# Design review of an antibody Fv against bacterial single-stranded DNA-binding protein

Target, single-stranded DNA-binding protein from Enterobacterales (possibly one domain): MTAHIAAHGRLVSDVQSKATTNGNSMALARMAVSLPCHAADDGQSTFWLAVTAFGKQADFLAKHGKGDLISVSGSMNISQWTGQDGQVNTGYQVLADSVISAKTVRSGGSRRQ

Starting Fv: VH: QVQLQESGPGLVKPSETLSLTCTVSGFSVNGYDLHWVRQAPGKGLEWLGVILNTGYIDYNTPFTSRLTISVDTSKNQFSLKLSSVTAADTAVYYCARDDDFSFDHWGQGTLVTVSS VL: EIVLTQSPDFQSVTPKEKVTITCRASQSVKKDLHWYQQKPDQSPKLLIKHAKTLQSGIPSRFSGSGSGTDFTLTINSLEAEDAATYYCQQDYSLSLTFGQGTKLEIK

Computed backbone of the complex, before any changes:
């Protein structure tokens, strides 16, 4: 069993893209998700979330850059590593099965004028 | 200490399945991207495949029909099976951990000989 | 598949001399190229990440340069313990590839 997350936030880096061995797309990004936190001075704290996507979701994610607002959903993983100071660090990531933004399917109309 | 250690039979008969296990310590198998790489005697390094910490698995194209990579988080191990082996599969097999897709830690390697 | 071609395949070198090894990619890999050293009967050892970032514990006589398709590993003032085979590796594609290797021996 694994956790499933839906999160809304901003990209904090440009998107890294790679091709898999069979030619499908993979994309890697990081996002900042602002969460309520009563102990924080402004009542908010940042939840850092790594985003991994494949196929069509990777192609869509790759059209975005630092500062763009996205929504993601998918299964979560935890990674841990030992930093140079000997402390165990924890990273959280989502394998996104959905990526949504202002670029998600728009009316193609030019009737804005 | 980060360590990786390959284990498995050193001799495999042609047409059978080569099976290796990498036991890791100092980190969790599901926290890193983990790879298998091999080196035929006197030859260069050949990447076989990866299991990402998301569970996504990718194989080098020549091996897609014969290679299986799997992970056992309860034992902190990941494994390789290569089916239908021939003498061309004789090599030293390494497991390796990546850090941003370069290999920062390697096992010591295990020689597998395919011979009748 | 991204092919990495190293040059030379083999070089016999004199201690204290400067040695240059090249790696040419069949298409641009930007800066996604890494260098390894492998001594006989040992596992490879990461020397340089992302073309030019020297790894901790690696002597400063090693350096890397390049981007795109042409990359260079340089050993300033070669030492006897530098006799080894050197490999480049790219990760621009998830289908990772290595160069064929460059073997350095001491004259």
């Amino acid at each position: 069993m694994t956790a499933h997350i839906a999160a809304h936030g901003r990209l904090v880096s440009d998107v890294q893209s790679k091709a898999t061995t069979n030619g499908n797309s993979m994309a890697l990004a990081r996002m900042a998700v602002s969460l309520p936190c009563h102990a924080a001075d402004d009542g908010q704290s940042t939840f850092w979330l790594a985003v991994t996507a494949f196929g069509k979701q990777a192609d869509f994610l790759a059209k975005h850059g630092k500062g763009d607002l996205i929504s993601v959903s998918g299964s979560m993983n935890i990674s841990q590593w030992t930093g140079q100071d000997g402390q165990v660090n924890t990273g959280y990531q989502v394998l996104a099965d959905s990526v949504i933004s202002a670029k998600t399917v728009r009316s193609g109309g030019s009737r804005r004028q | 200490q980060v360590q990786l250690q390959e284990s498995g039979p050193g001799l495999v008969k042609p047409s059978e399945t080569l099976s290796l296990t990498c036991t890791v310590s100092g980190f969790s198998v599901n926290g890193y991207d983990l790879h298998w790489v091999r080196q035929a005697p006197g030859k260069g390094l050949e990447w076989l495949g990866v299991i990402l910490n998301t569970g996504y698995i990718d194989y080098n194209t020549p091996f897609t029909s014969r290679l299986t990579i799997s992970v056992d988080t309860s034992k902190n191990q990941f494994s390789l099976k290569l089916s239908s082996v021939t003498a061309a599969d004789t090599a030293v097999y390494y497991c390796a951990r990546d850090d941003d897709f370069s290999f920062d830690h390697w096992g010591q390697g295990t020689l597998v000989t395919v011979s009748s | 598949e991204i092919v990495l071609t190293q040059s030379p395949d083999f070089q016999s070198v004199t201690p204290k001399e400067k040695v240059t090894i090249t790696c040419r990619a069949s298409q641009s890999v930007k800066k996604d190229l890494h260098w390894y050293q492998q001594k006989p009967d040992q596992s490879p050892k990461l020397l340089i990440k992302h073309a030019k970032t020297l790894q901790s514990g690696i002597p400063s006589r090693f350096s890397g340069s390049g981007s795109g398709t042409d990359f260079t590993l340089t050993i300033n003032s070669l030492e006897a313990e530098d006799a080894a085979t050197y490999y480049c590796q790219q990760d621009y594609s998830l289908s990772l590839t290595f160069g064929q290797g460059t073997k350095l021996e001491i004259k």

The site lay mostly on β-strands. Numbering is sequential along each chain; binder residues carry VH or VL, and unprefixed residues belong to the target. At one end, CDR-L3 and the nearby heavy-chain loops met K18, A19, T20, the loop residue T21 and the hydrophobic pair M26 and L28. CDR-H2 also reached T52, F54, N77 and Q93, while CDR-H1 lay against Q80 and W81.

All structures, and every gain, loss or neutral result, were computed rather than measured. Each trial was compared with the parent, the best design up to that point.

## 1. VH L52K and VH D58N

With VH L52K and VH D58N, the Fv was predicted to bind far worse and could not be placed reliably on the target. In the parent, VH L52 grazed M26 and F54, and VH D58 hydrogen-bonded to T21, including its backbone. A charge beside hydrophobic residues or a weaker acceptor for T21 could each have caused the loss.

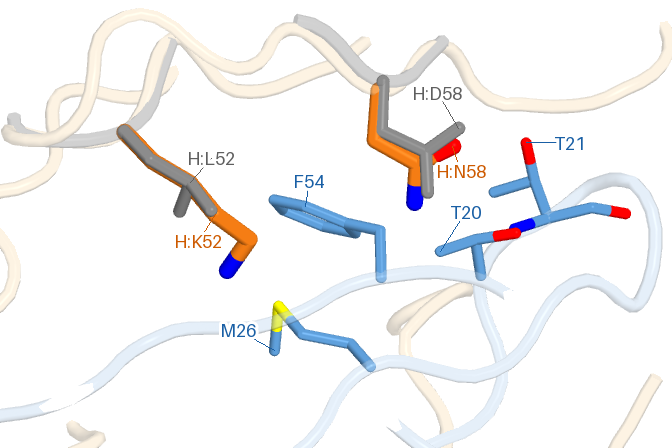
VH D58N and VH L52K overlaid on the parent's pose near T20, T21, M26 and F54, with old side chains gray, new ones orange and target residues blue. Throughout, dashed lines are the polar contacts of just the one model drawn; the text follows the consensus of the predictions, so the two can differ.

## 2. VH F101T and VL Y92F

Combining VH F101T with VL Y92F gave a much poorer predicted binder, with no dependable binding geometry. VH F101 had rested against K18 and L28, whereas VL Y92 only brushed S17 and K18. Threonine probably could not cover the surface that the phenyl ring had, although the substitutions were not separated.

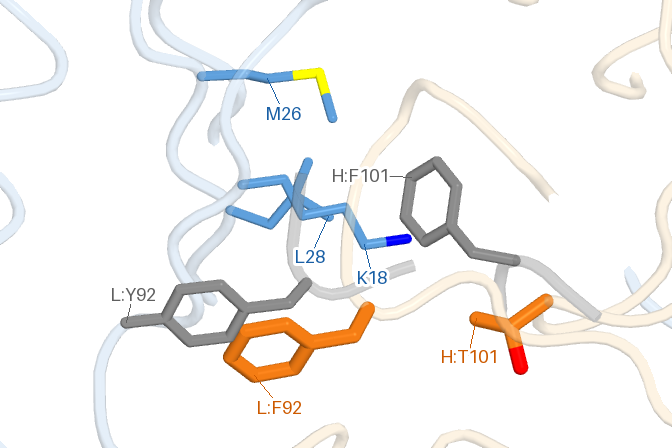
VH F101T and VL Y92F with target K18, M26 and L28.

## 3. VH Y56W and VH D100F

The pair VH Y56W and VH D100F was strongly disfavored by the calculation, and its placement was uncertain. VH Y56 had lain against T20 and F54, where an indole may have been too bulky. VH D100 had only skimmed Q16, a polar neighbor with little to offer phenylalanine.

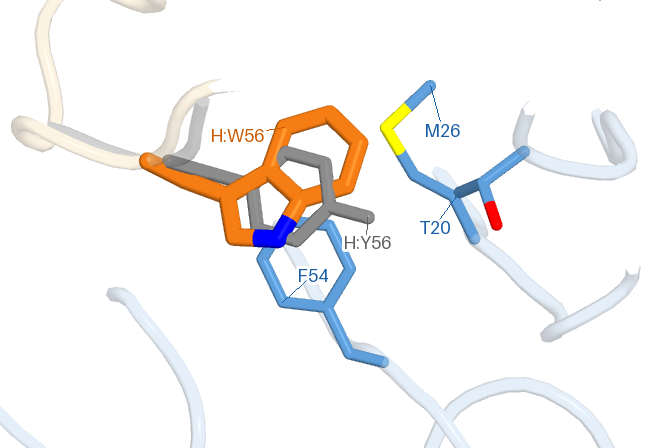
VH Y56W with target T20, M26 and F54.

## 4. VH G31Q and VH Y56T

After VH G31Q and VH Y56T, the modelled interface deteriorated sharply, leaving no trustworthy contacts to inspect. VH G31 had made only glancing contact with I78, S79 and Q80. Removing the VH Y56 ring from T20 and F54 was a plausible cause, but the glutamine may also have contributed.

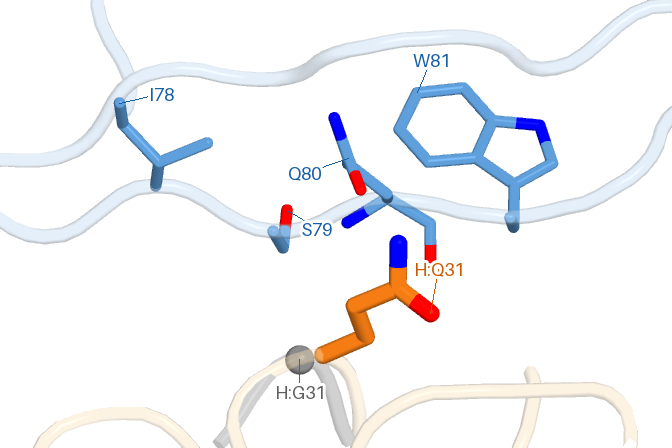
VH G31Q overlaid on the parent's pose beside target I78, S79, Q80 and W81.

## 5. VH Y59D and VL L94E

The variant carrying VH Y59D and VL L94E was far inferior by the score and had no well-defined binding mode. Both parent residues had made hydrogen bonds through their backbones, VH Y59 to T21 and VL L94 to A19. The leucine also nestled against T20 and M26, where burying a carboxylate was probably costly.

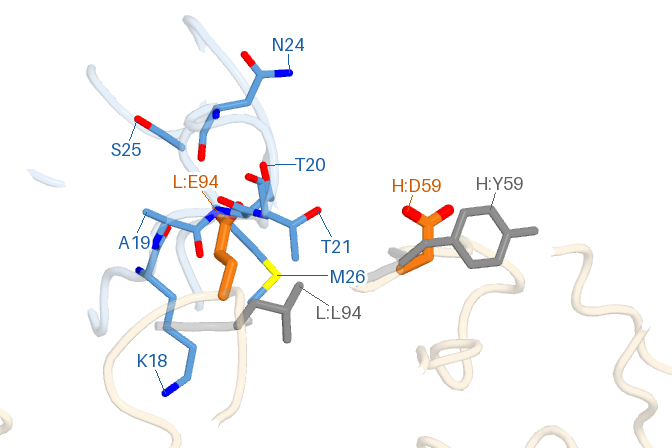
VL L94E and VH Y59D overlaid on the parent's pose near target A19, T20, T21 and M26.

## 6. VH G31Y and VH T54I

With VH G31Y and VH T54I, the Fv was predicted to bind far better. Where glycine had hardly engaged the target, VH Y31 lay against I78 and Q80 and formed a backbone-to-backbone hydrogen bond with Q80. VH I54 kept the threonine's contact with T52 and added F54, N77, Q93 and L95, consistent with a larger nonpolar side chain suiting this partly hydrophobic patch. Neither substitution could be credited alone, and both entered the new parent.

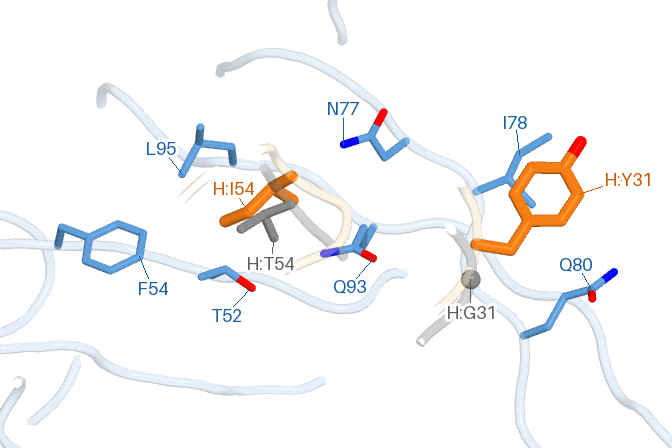
VH T54I and VH G31Y with target T52, F54, N77, I78, Q80, Q93 and L95.

## 7. VL D91E and VL L94W

Introducing VL D91E and VL L94W produced a much poorer predicted binder whose position on the target was unresolved. VL D91 had formed a salt bridge and a backbone hydrogen bond with K18, and VL L94 had paired with the A19 backbone beside T20 and M26. Larger side chains may have pushed CDR-L3 away from this strand.

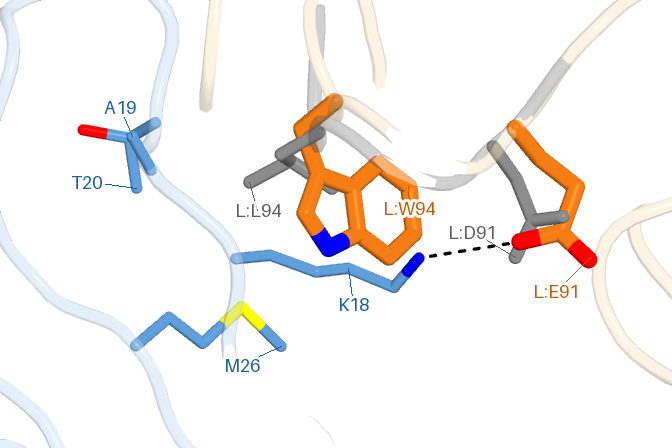
VL L94W and VL D91E with target K18, A19, T20 and M26.

## 8. VH Y56N and VH D104N

Together, VH Y56N and VH D104N were disfavored by the calculation. VH N56 still met F54 but lost T20, which VH D58 picked up. VH position 104 had no persistent target contact before or after, so the missing aromatic ring was the likelier cause.

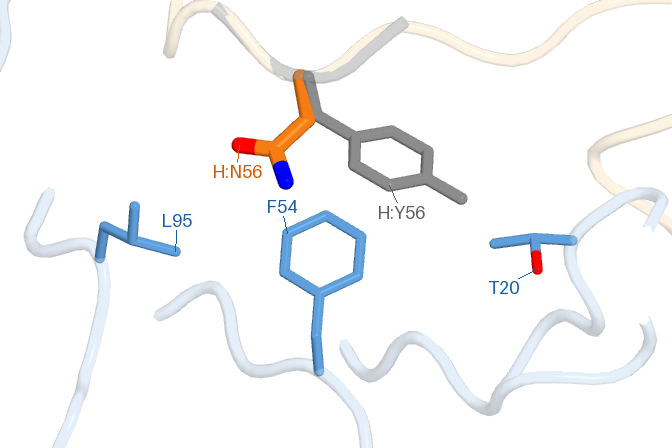
VH Y56N with target T20, F54 and L95.

## 9. VH Y31N and VL L94K

With VH Y31N and VL L94K, the design was predicted to bind far worse, and no reliable complex emerged. The substitutions removed the tyrosine that covered I78 and Q80 and put a charge in place of the leucine beside T20 and M26. Lost nonpolar packing at either end of the site could have been responsible.

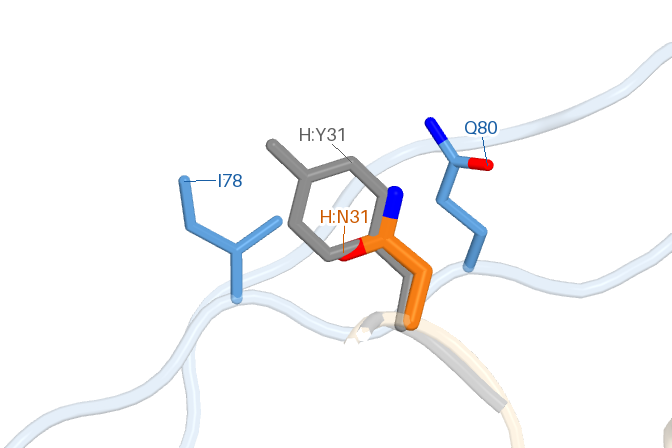
VH Y31N overlaid on the parent's pose beside target I78 and Q80.

## 10. VH D104S and VL D32E

VH D104S with VL D32E left the modelled interface about as good as before, and the parent was retained. VH position 104 still lacked a stable target contact, and the longer acid at VL position 32 only brushed Q16, as aspartate had.

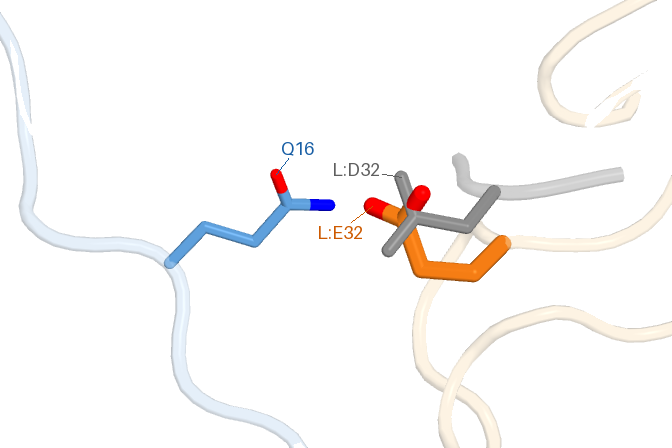
VL D32E with target Q16.

## 11. VH F103L and VL Y92Q

The combination of VH F103L and VL Y92Q was level with the parent by the score and was not kept. VH position 103 engaged the target in neither form, while VL Q92 added a faint contact with A19 to those with S17 and K18. Elsewhere, VH L52 settled against M26 and VH D58 against T20, but VH W47 lost T21 and VL S93 lost its hydrogen bond to A19. These shifts may have cancelled out.

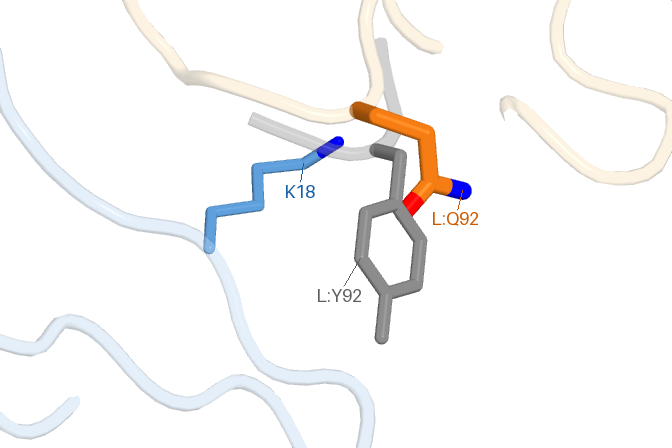
VL Y92Q with target K18.

## 12. VL D32A and VL D91E

The Fv with VL D32A and VL D91E was predicted to bind about as well as the parent, which stayed in place. Alanine gave up a marginal contact with Q16, and VL E91 preserved both the salt bridge and the backbone hydrogen bond to K18. This tolerance of glutamate suggested that VL L94W had been the main liability in trial 7.

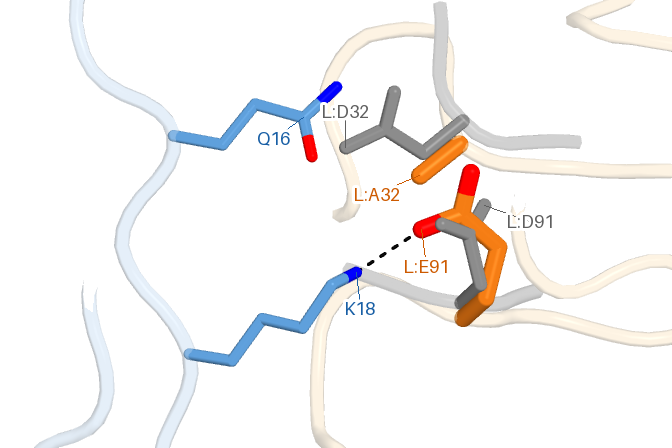
VL D91E and VL D32A with target Q16 and K18.

## 13. VL T53I and VL S93D

VL T53I and VL S93D were neither favored nor disfavored by the calculation, and were not carried forward. VL position 53 had no lasting target contact with either side chain. VL D93 lost the serine's hydrogen bond to the A19 backbone and merely grazed K18 and A19, suggesting that this bond contributed little.

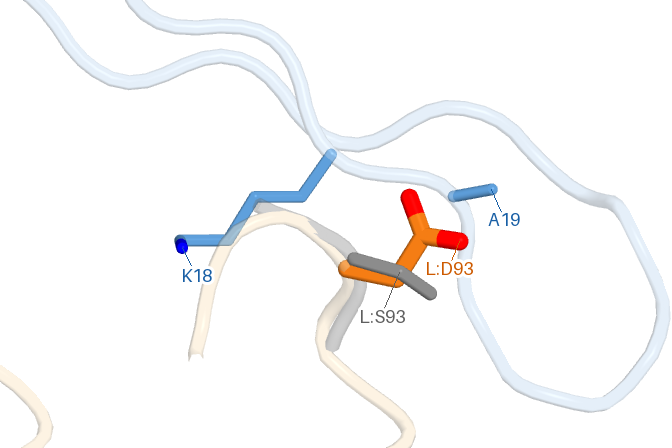
VL S93D with target K18 and A19.

## 14. VH N30S and VH Y32N

After VH N30S and VH Y32N, the modelled interface improved, and the variant became the parent. VH N32 exchanged the tyrosine's packing against Q80 and W81 for a hydrogen bond to Q80, and the VH S28 backbone gained a bond to the same residue. VH position 30 only shifted its light contact from I78 to N77. Polar pairing around Q80 may have outweighed the lost ring, though neither substitution was tested alone.

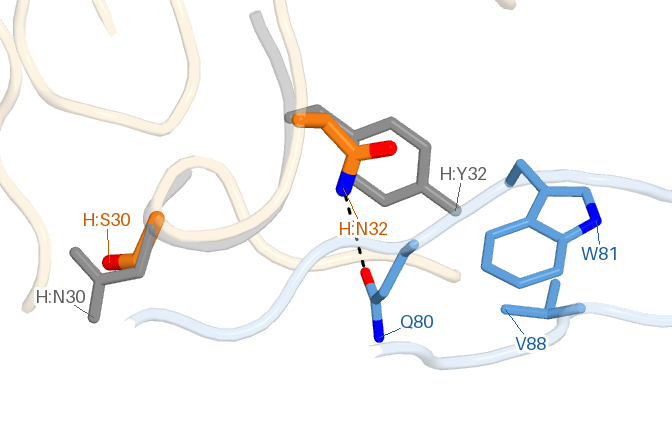
VH Y32N and VH N30S with target Q80, W81 and V88.

## 15. VL Y92M and VL S95L

Pairing VL Y92M with VL S95L gave a comparable predicted binder, so the parent stood. VL M92 remained peripheral, skimming S17, K18 and now A19. VL L95 rested against T21 as serine had, with no evident benefit from its extra bulk.

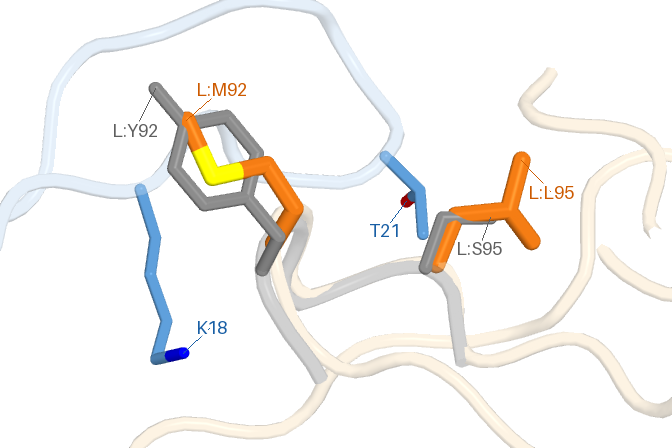
VL S95L and VL Y92M with target K18 and T21.

## 16. VH L52V and VH N53V

The variant carrying VH L52V and VH N53V was far inferior by the score. VH V52 lost the leucine's slight contact with M26. VH N53 had hydrogen-bonded to Q93 and, through its backbone, to N77, whereas valine only grazed Q93. Bonds from VH S28 and VH N32 to Q80 and from VH R97 to T82 also disappeared, suggesting that the disturbance spread beyond CDR-H2.

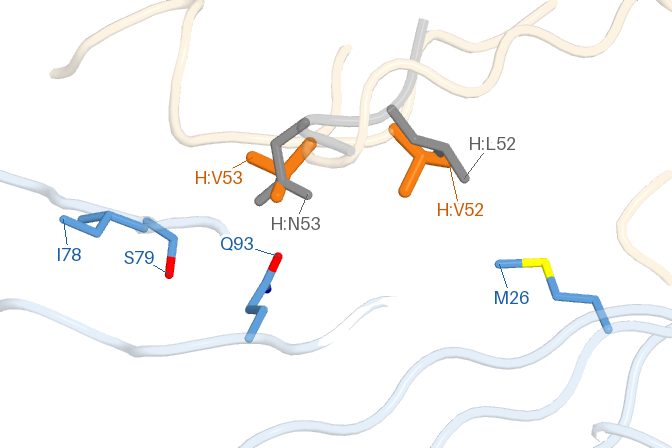
VH N53V and VH L52V with target M26, I78, S79 and Q93.

## 17. VH S28I and VH D33N

With VH S28I and VH D33N, the Fv was predicted to bind better, and both substitutions were kept. VH I28 retained the backbone hydrogen bond to Q80, and VH position 33 had no consistent target contact in either form. The contacts therefore did not explain the gain.

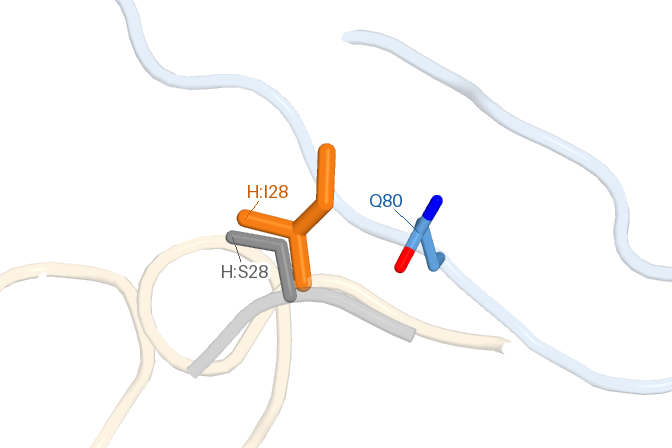
VH S28I with target Q80.

## The resulting design and what the target wants

The best design came from trial 17: VH: QVQLQESGPGLVKPSETLSLTCTVSGFIVSYNNLHWVRQAPGKGLEWLGVILNIGYIDYNTPFTSRLTISVDTSKNQFSLKLSSVTAADTAVYYCARDDDFSFDHWGQGTLVTVSS VL: EIVLTQSPDFQSVTPKEKVTITCRASQSVKKDLHWYQQKPDQSPKLLIKHAKTLQSGIPSRFSGSGSGTDFTLTINSLEAEDAATYYCQQDYSLSLTFGQGTKLEIK

It carried VH S28I, N30S, G31Y, Y32N, D33N and T54I, with VL unchanged. It was predicted to bind far better than the starting Fv, and its interface was modelled with confidence.

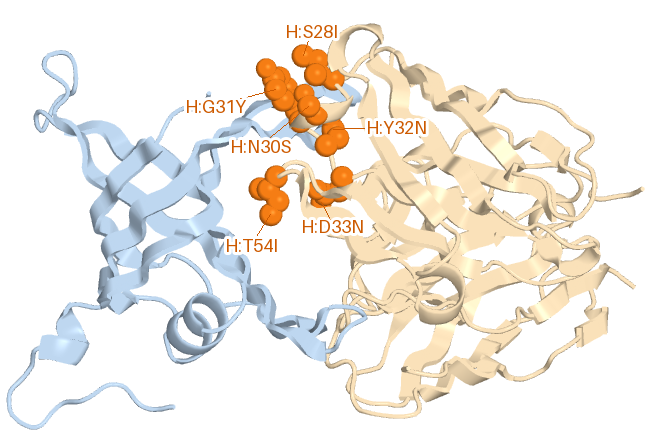
The whole final complex, with the target pale blue, the binder pale orange and side chains that differ from the start as orange spheres.

Around I78 and Q80, the predictions favored a CDR-H1 that combined packing with hydrogen bonds: an aromatic VH Y31, a smaller polar VH N32, and backbone bonds from VH positions 28 and 31. In CDR-H2 they favored an amide at VH N53 for Q93, an aliphatic VH I54 against T52, F54 and L95, and tyrosine at VH position 56 for T20 and F54. The best model also retained VH D58 bonded to T21, the VH F101 ring against K18 and L28, and VL L94 beside T20 and M26. K18 paired with an acid at VL position 91, where aspartate and glutamate both appeared acceptable.

The calculation disfavored every variant that replaced VH Y56, put a charged or bulky residue in place of VL L94, or changed VH L52 together with VH N53 or VH D58. The variant lacking the VH F101 ring also fared badly. Changes at VL positions 32, 53, 93 and 95 were tolerated without predicted gain. Because all substitutions came in pairs, these preferences for individual residues remain inferences.